Shaping a nanobody against PII uridylyl-transferase

Our target is PII uridylyl-transferase from Pasteurellaceae, an enzyme of bacterial nitrogen regulation. The sequence we work with may be just one domain of it.

Here is the target: MRFLNLDKTDQTEMELFALDRAGLLADVSAVFCELELNLCNAKITTIGEKAEDFFILTNKEDRALNEMERKALLERLLHILN

And here is the starting nanobody: EVQLVESGGGLVQPGGSLRLSCAASGYTYSFDIMGWYRQAPGKGREFVAAIFLSGSADYADSVKGRFTISRDNSKNTVYLQMNSLRAEDTAVYYCAAISYYERLKMYWGQGTQVTVSS

The site on the target is mostly helical. One helical stretch supplies E67, M68, E69, K71, A72, E75 and R76, another supplies E34 and L35, and loops add E36, K60 and N66. It is a charged surface with some hydrophobic side chains mixed in.

We number residues sequentially along each chain, without an antibody numbering scheme. Every structure and outcome here is computed by a prediction model, and none is measured. In each round we mutate the best design so far, the parent, and compare the result with it.

We begin with A50W, in the nanobody's CDR2, which is predicted to be damaging. The alanine rests against the target's K71, while with tryptophan the model cannot place the nanobody reliably. The likely reason is that a large double ring has no room where a methyl group sat.

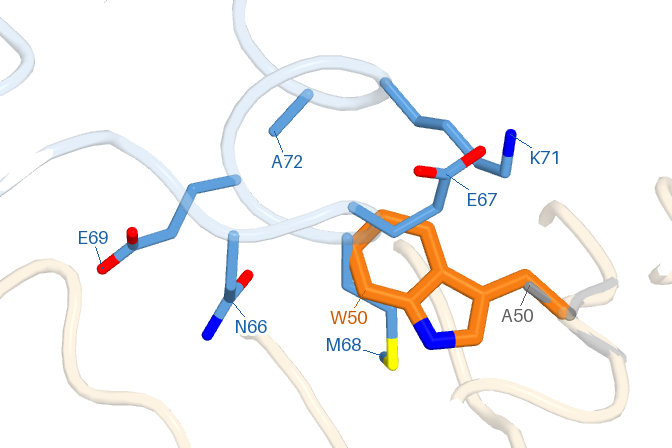
A50W laid onto the parent's pose near target residues M68, K71 and A72, with the old side chain gray, the new one orange and the target blue. Each close-up shows one of several predicted models, with close polar atoms joined by dashes; a bond that most other predictions lack is treated as absent in the text.

Round two is F52A, also in CDR2, and it is predicted to be strongly advantageous. The phenylalanine lay against the target's K71 and E75, and the alanine reaches only E75. Around it, though, the nanobody's S54 gains a hydrogen bond to E75, and S56 gains hydrogen bonds to K71, including one involving backbone. Some contacts go: the nanobody's F47 and A50 ease away from K71, and Y37 loses its bond to the backbone of M68. The ring may have been keeping the serines from charged partners that suit them well. This design becomes the parent.

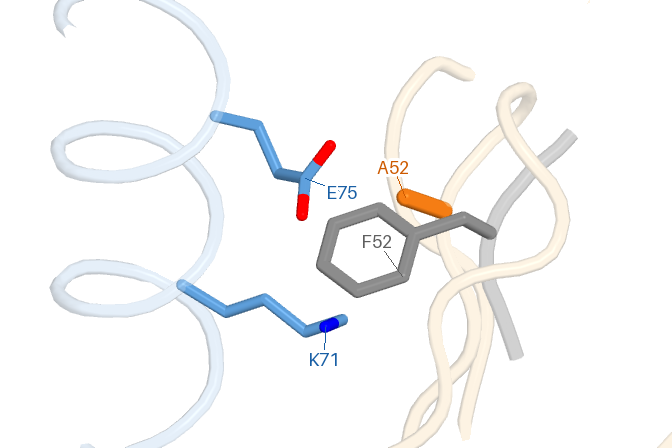
F52A with target residues K71 and E75.

Next comes M106F in CDR3, a mutation predicted to be damaging. The methionine leaned on the target's M68, and the phenylalanine spreads over N66, M68 and E69. The nanobody's R103 also gains a backbone hydrogen bond to K60, but I98 loses contact with E69 and S56 loses a hydrogen bond to E75. Perhaps the rigid ring makes its contacts at its neighbors' expense.

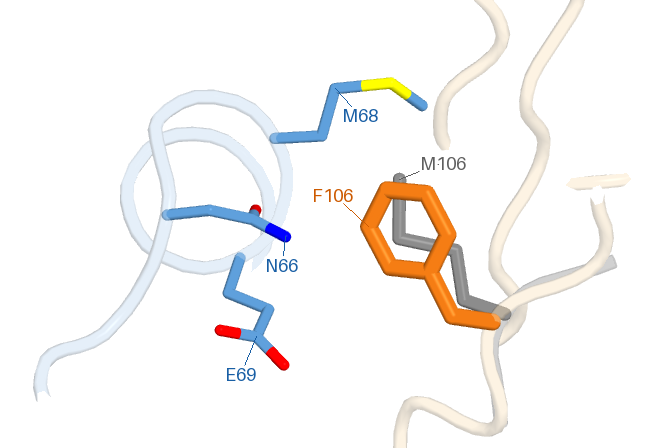
M106F with target residues N66, M68 and E69.

Round four combines I33G, S56G and R103G, and the prediction is severe damage. In the parent, I33 of CDR1 covers the target's M68, K71 and A72, S56 hydrogen-bonds to K71 and E75, and R103 forms a salt bridge with E36. Glycine removes all these side chains and loosens the backbone, and no dependable pose remains. We cannot divide the blame from this round alone.

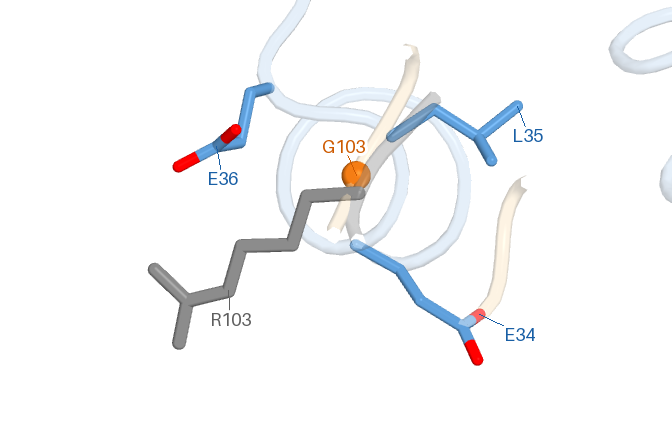
R103G with target residues E34, L35 and E36.

G35N, in CDR1, is predicted to be very damaging. The nanobody's G35 only grazes the target's M68, and with asparagine the model finds no convincing complex. A glycine with so little contact can still matter, because it may leave the space that M68 needs.

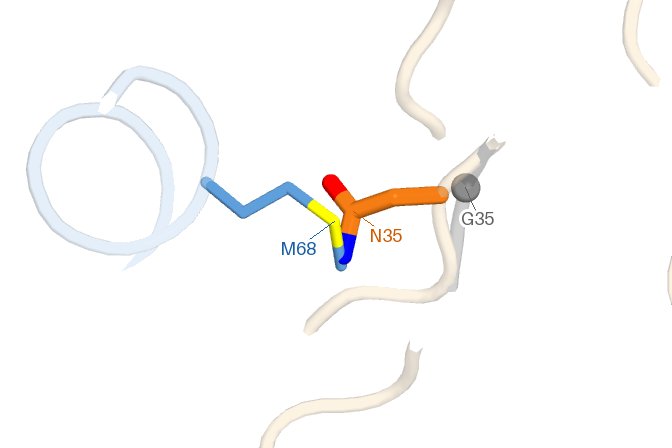
G35N laid onto the parent's pose, with target residue M68.

In round six we have A50F, L104W and M106D together, and they are predicted to do heavy damage. The nanobody's A50 was just within reach of the target's M68 and K71, L104 lay against L35 and E69, and M106 against M68. The variant has no reliable pose. The added rings could crowd the interface, and the aspartate brings negative charge toward an acidic helix, but these effects are not separated.

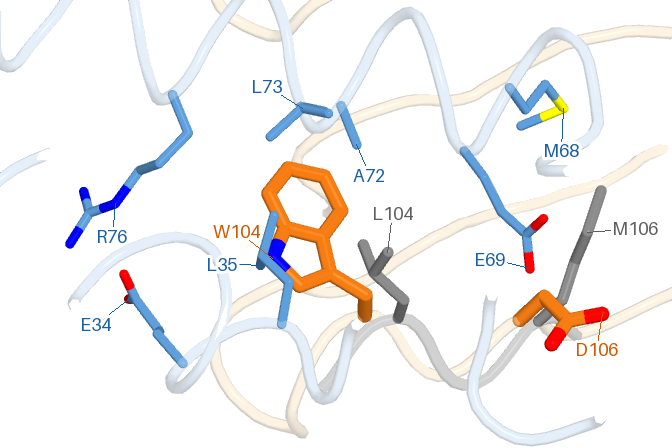
L104W and M106D laid onto the parent's pose, near target residues L35, M68, E69 and A72.

Now A96H, at the base of CDR3: this is predicted to be highly damaging. The alanine fits against the target's M68, and with histidine the binding pose becomes uncertain. A bulky, polar ring is probably a poor match for a close hydrophobic contact.

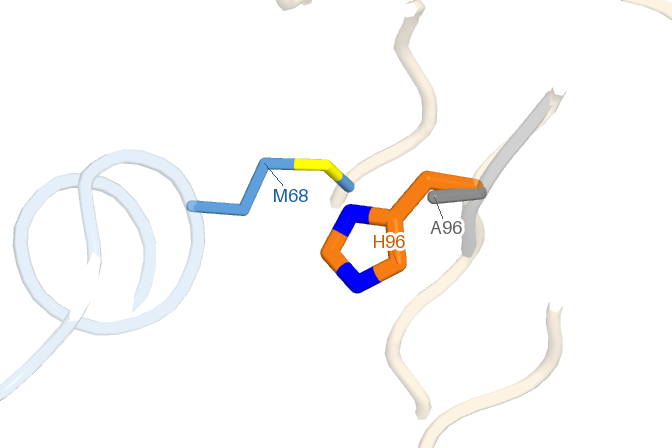
A96H laid onto the parent's pose, with target residue M68.

Round eight tries G35L, for which severe damage is predicted. In place of the glycine's light contact with the target's M68, we get no trustworthy pose. Leucine would ordinarily suit a methionine, so its failure alongside asparagine suggests that the trouble is size, or the loss of glycine's backbone freedom, more than polarity.

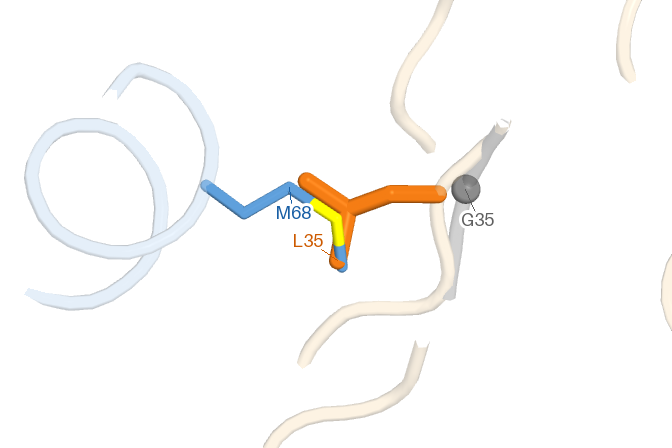
G35L laid onto the parent's pose, with target residue M68.

A57V, in CDR2, is predicted to be tolerated, with about the same result as the parent. Alanine and valine both just brush the target's K71. The extra carbons seem neither to help nor to obstruct, and we keep the alanine.

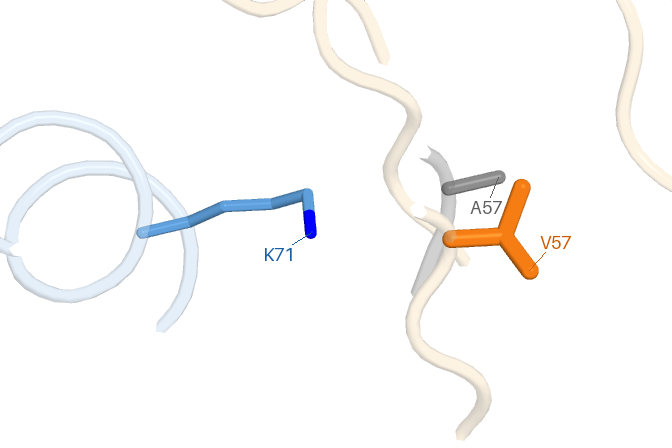
A57V with target residue K71.

Round ten, A50T, is predicted to be damaging. Threonine skims the target's M68 and K71 just as alanine does, but the nanobody's S56 loses its backbone hydrogen bond to K71 and its bond to E75. Even a modest branched side chain may shift CDR2, which agrees with the tryptophan result in suggesting that this position has little room.

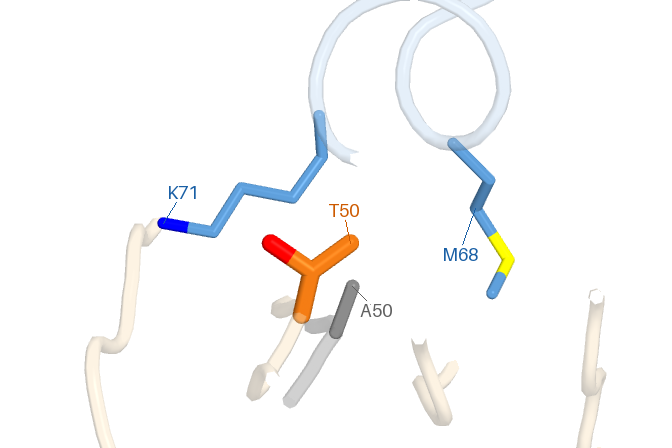
A50T with target residues M68 and K71.

With Y100I in CDR3, the prediction is advantageous. The tyrosine sat against the target's L35, A72 and R76 and hydrogen-bonded to the backbone of A72. Isoleucine keeps only L35 and R76, and the nanobody's S56 loses its bond to E75, so that bond is evidently dispensable. A compact hydrophobic group may fit better between a leucine and the carbon chain of an arginine, although the contacts alone do not explain the gain. We carry Y100I forward in the new parent.

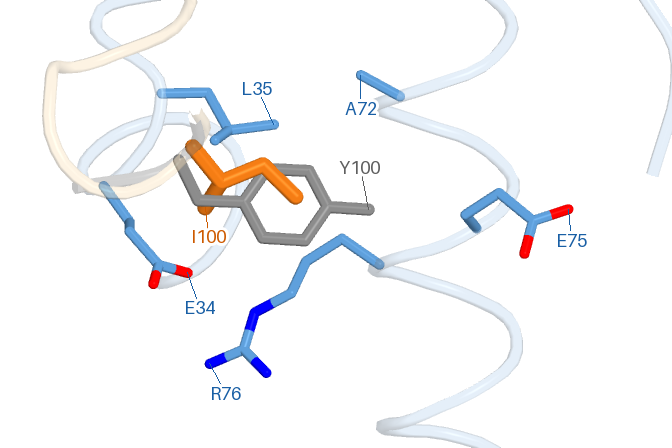
Y100I with target residues L35, A72, E75 and R76.

Round twelve is A96Y, and it is predicted to be badly damaging. The alanine's contact with the target's M68 gives way to a complex the model cannot settle. Histidine and tyrosine have now both failed here, and the simplest reading is that a ring does not fit.

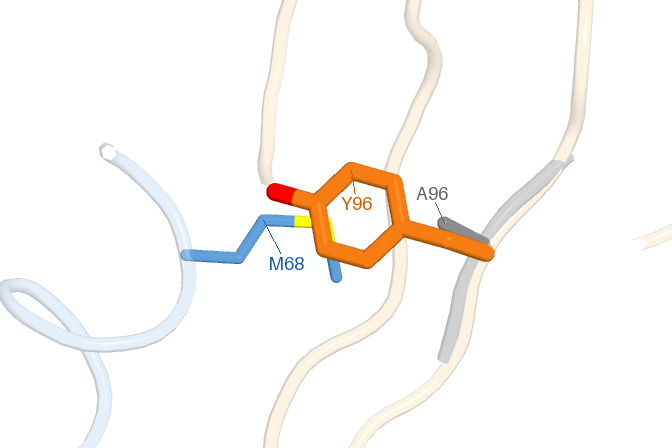
A96Y laid onto the parent's pose, with target residue M68.

Then come S54A, S56F and L104K, which as a set are predicted to be very damaging. The nanobody's S54 was hydrogen-bonded to the target's E75 and S56 to K71, while L104 rested on L35 and E69. The mutations remove both hydroxyls, add a ring to CDR2 and put a charge beside a leucine. Any of these could account for the lack of a credible pose.

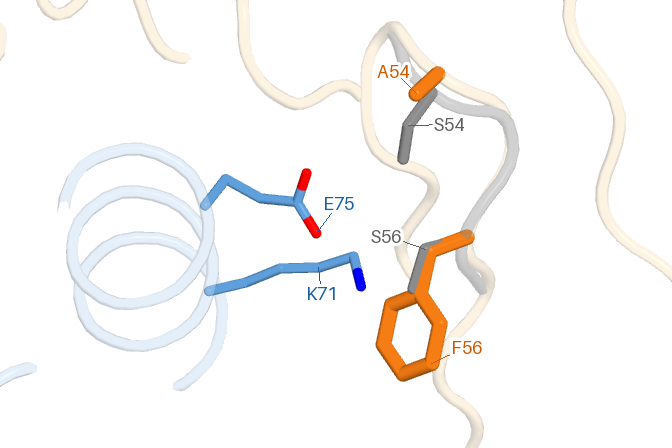
S56F and S54A laid onto the parent's pose, with target residues K71 and E75.

Round fourteen takes R103G alone, and it is predicted to be tolerated, leaving things essentially unchanged. The arginine's packing and salt bridge with the target's E36 disappear, and the glycine makes only glancing contact with E34, L35, E36 and K60. The nanobody's E102 gains a backbone hydrogen bond to K60, which may compensate. Exposed salt bridges often contribute little, since water serves both charges well. The parent keeps its arginine, but suspicion for round four now leans toward I33G, S56G or the combination.

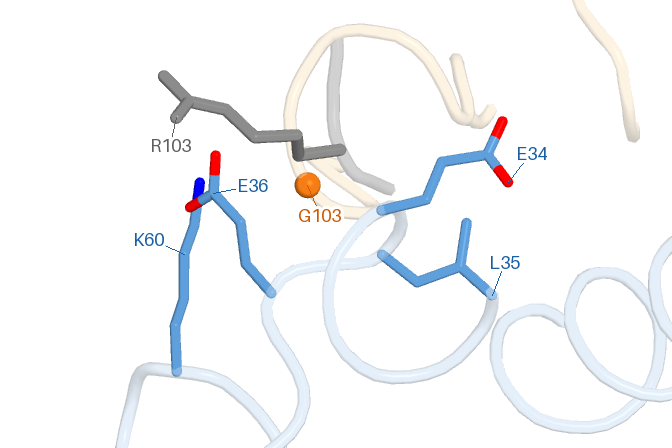
R103G with target residues E34, L35, E36 and K60.

For L104F, in CDR3, the prediction is damaging. Leucine contacts the target's L35 and E69, and phenylalanine keeps these while extending to L37, A72 and L73. That looks like attractive hydrophobic packing, so the contacts do not explain the loss. Possibly the ring fits only with some strain.

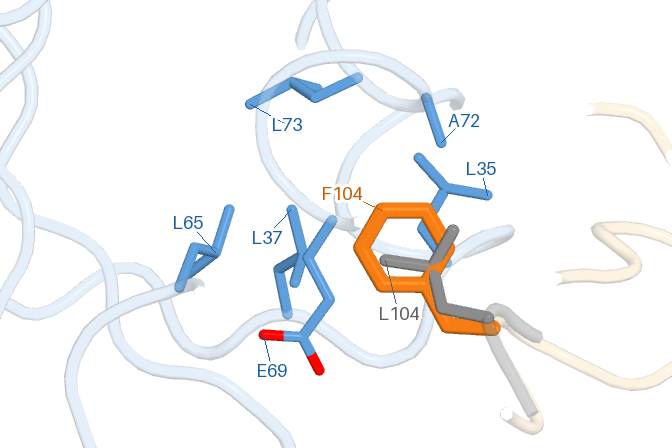
L104F with target residues L35, L37, E69, A72 and L73.

Round sixteen brings I33N, I51G and D58N, a combination predicted to be severely damaging. In the parent, I33 covers the target's M68, K71 and A72, I51 scarcely meets K71, and D58 forms a salt bridge with that lysine. The variant yields no dependable pose. It makes a hydrophobic contact polar, removes a side chain that probably supports CDR2 and cancels a charge pair, and we cannot say which matters most.

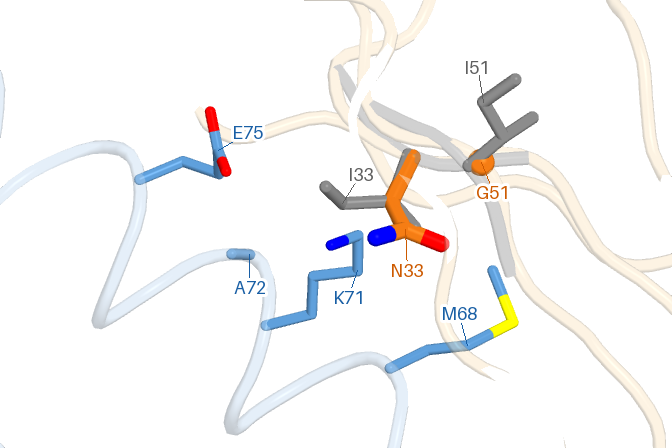
I33N and I51G laid onto the parent's pose, with target residues M68, K71, A72 and E75.

I98L, L104V and M106Q, all in CDR3, are together predicted to be advantageous. L98 lies against the target's M68 and E69, as the isoleucine did. V104 keeps L35, trades E69 for E36, and gains backbone hydrogen bonds to E36 and K60. Q106 gives up the methionine's packing on M68 and hydrogen-bonds to N66, while the nanobody's R103 stops packing against E36. A smaller residue at 104 may let CDR3 settle against the target's loops, and glutamine's amide is a natural partner for asparagine. The credit belongs to the group, and all three go into the new parent.

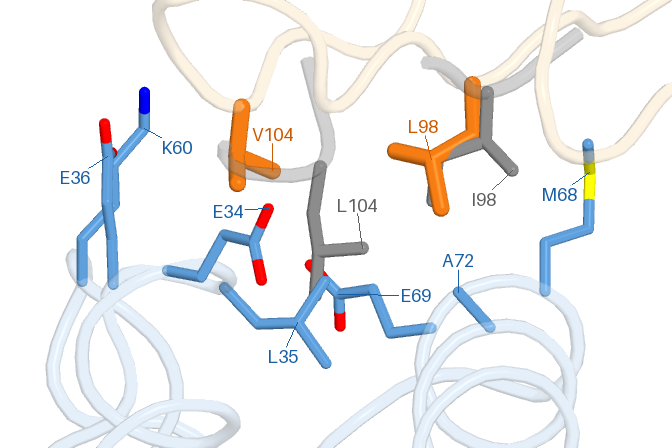
L104V and I98L with target residues L35, E36, K60, M68 and E69.

Round eighteen is E102G, in CDR3, and it is predicted to be strongly damaging. The glutamate only grazed the target's E36, and the glycine has no consistent contact with the target. So small a change in contacts does not explain the result, though glycine may make the loop too flexible to hold its shape.

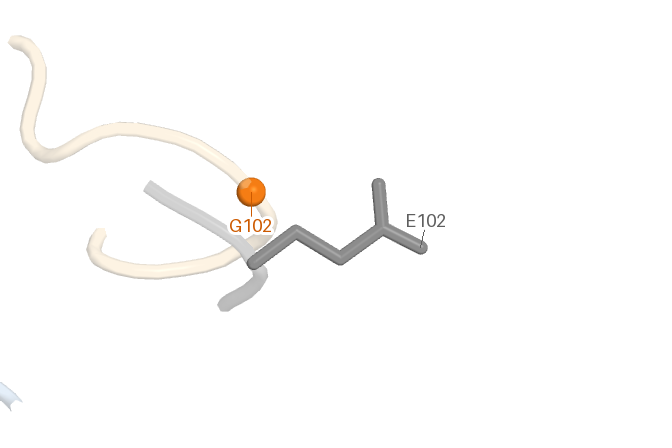
E102G, with no target residue close enough to be drawn.

The best design overall is therefore the one from round seventeen, carrying F52A, I98L, Y100I, L104V and M106Q. It is predicted to be far better than the start, and the model is moderately confident of its interface.

Here is its sequence: EVQLVESGGGLVQPGGSLRLSCAASGYTYSFDIMGWYRQAPGKGREFVAAIALSGSADYADSVKGRFTISRDNSKNTVYLQMNSLRAEDTAVYYCAALSIYERVKQYWGQGTQVTVSS

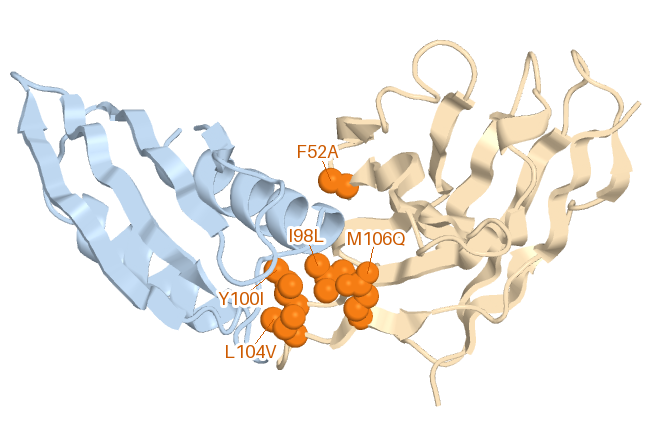
The whole final complex, with the target pale blue, the nanobody pale orange and the side chains that differ from the start as orange spheres.

So what does this target want from a binder? Around the target's M68, the predictions favor a hydrophobic cradle with room inside. The nanobody's I33, Y37, A96 and L98 provide the packing, with glycine retained at 35 and alanine at 50 and 96. Beside them, framework residues Y37 and F47 meet the target's E67, the tyrosine with a hydrogen bond.

At the target's K71 and E75, the predictions favor a small residue at nanobody position 52, with polar partners around it: S54 for E75, and S56 and D58 for K71. Those partners were only changed in groups, so their individual worth is less certain.

Along CDR3, they favor compact aliphatic side chains against the target's L35, namely I100 and V104, together with backbone hydrogen bonds to E36 and K60 and an amide at 106 for N66, though V104 and Q106 were only tested together with L98. They also favor keeping E102, while positions 57 and 103 appear to allow some freedom.

What the predictions disfavor most consistently is bulk: larger side chains at nanobody positions 35, 50 and 96, and aromatic rings at 52, 100, 104 and 106. On this surface, a side chain that touches more of the target often makes for a poorer predicted design.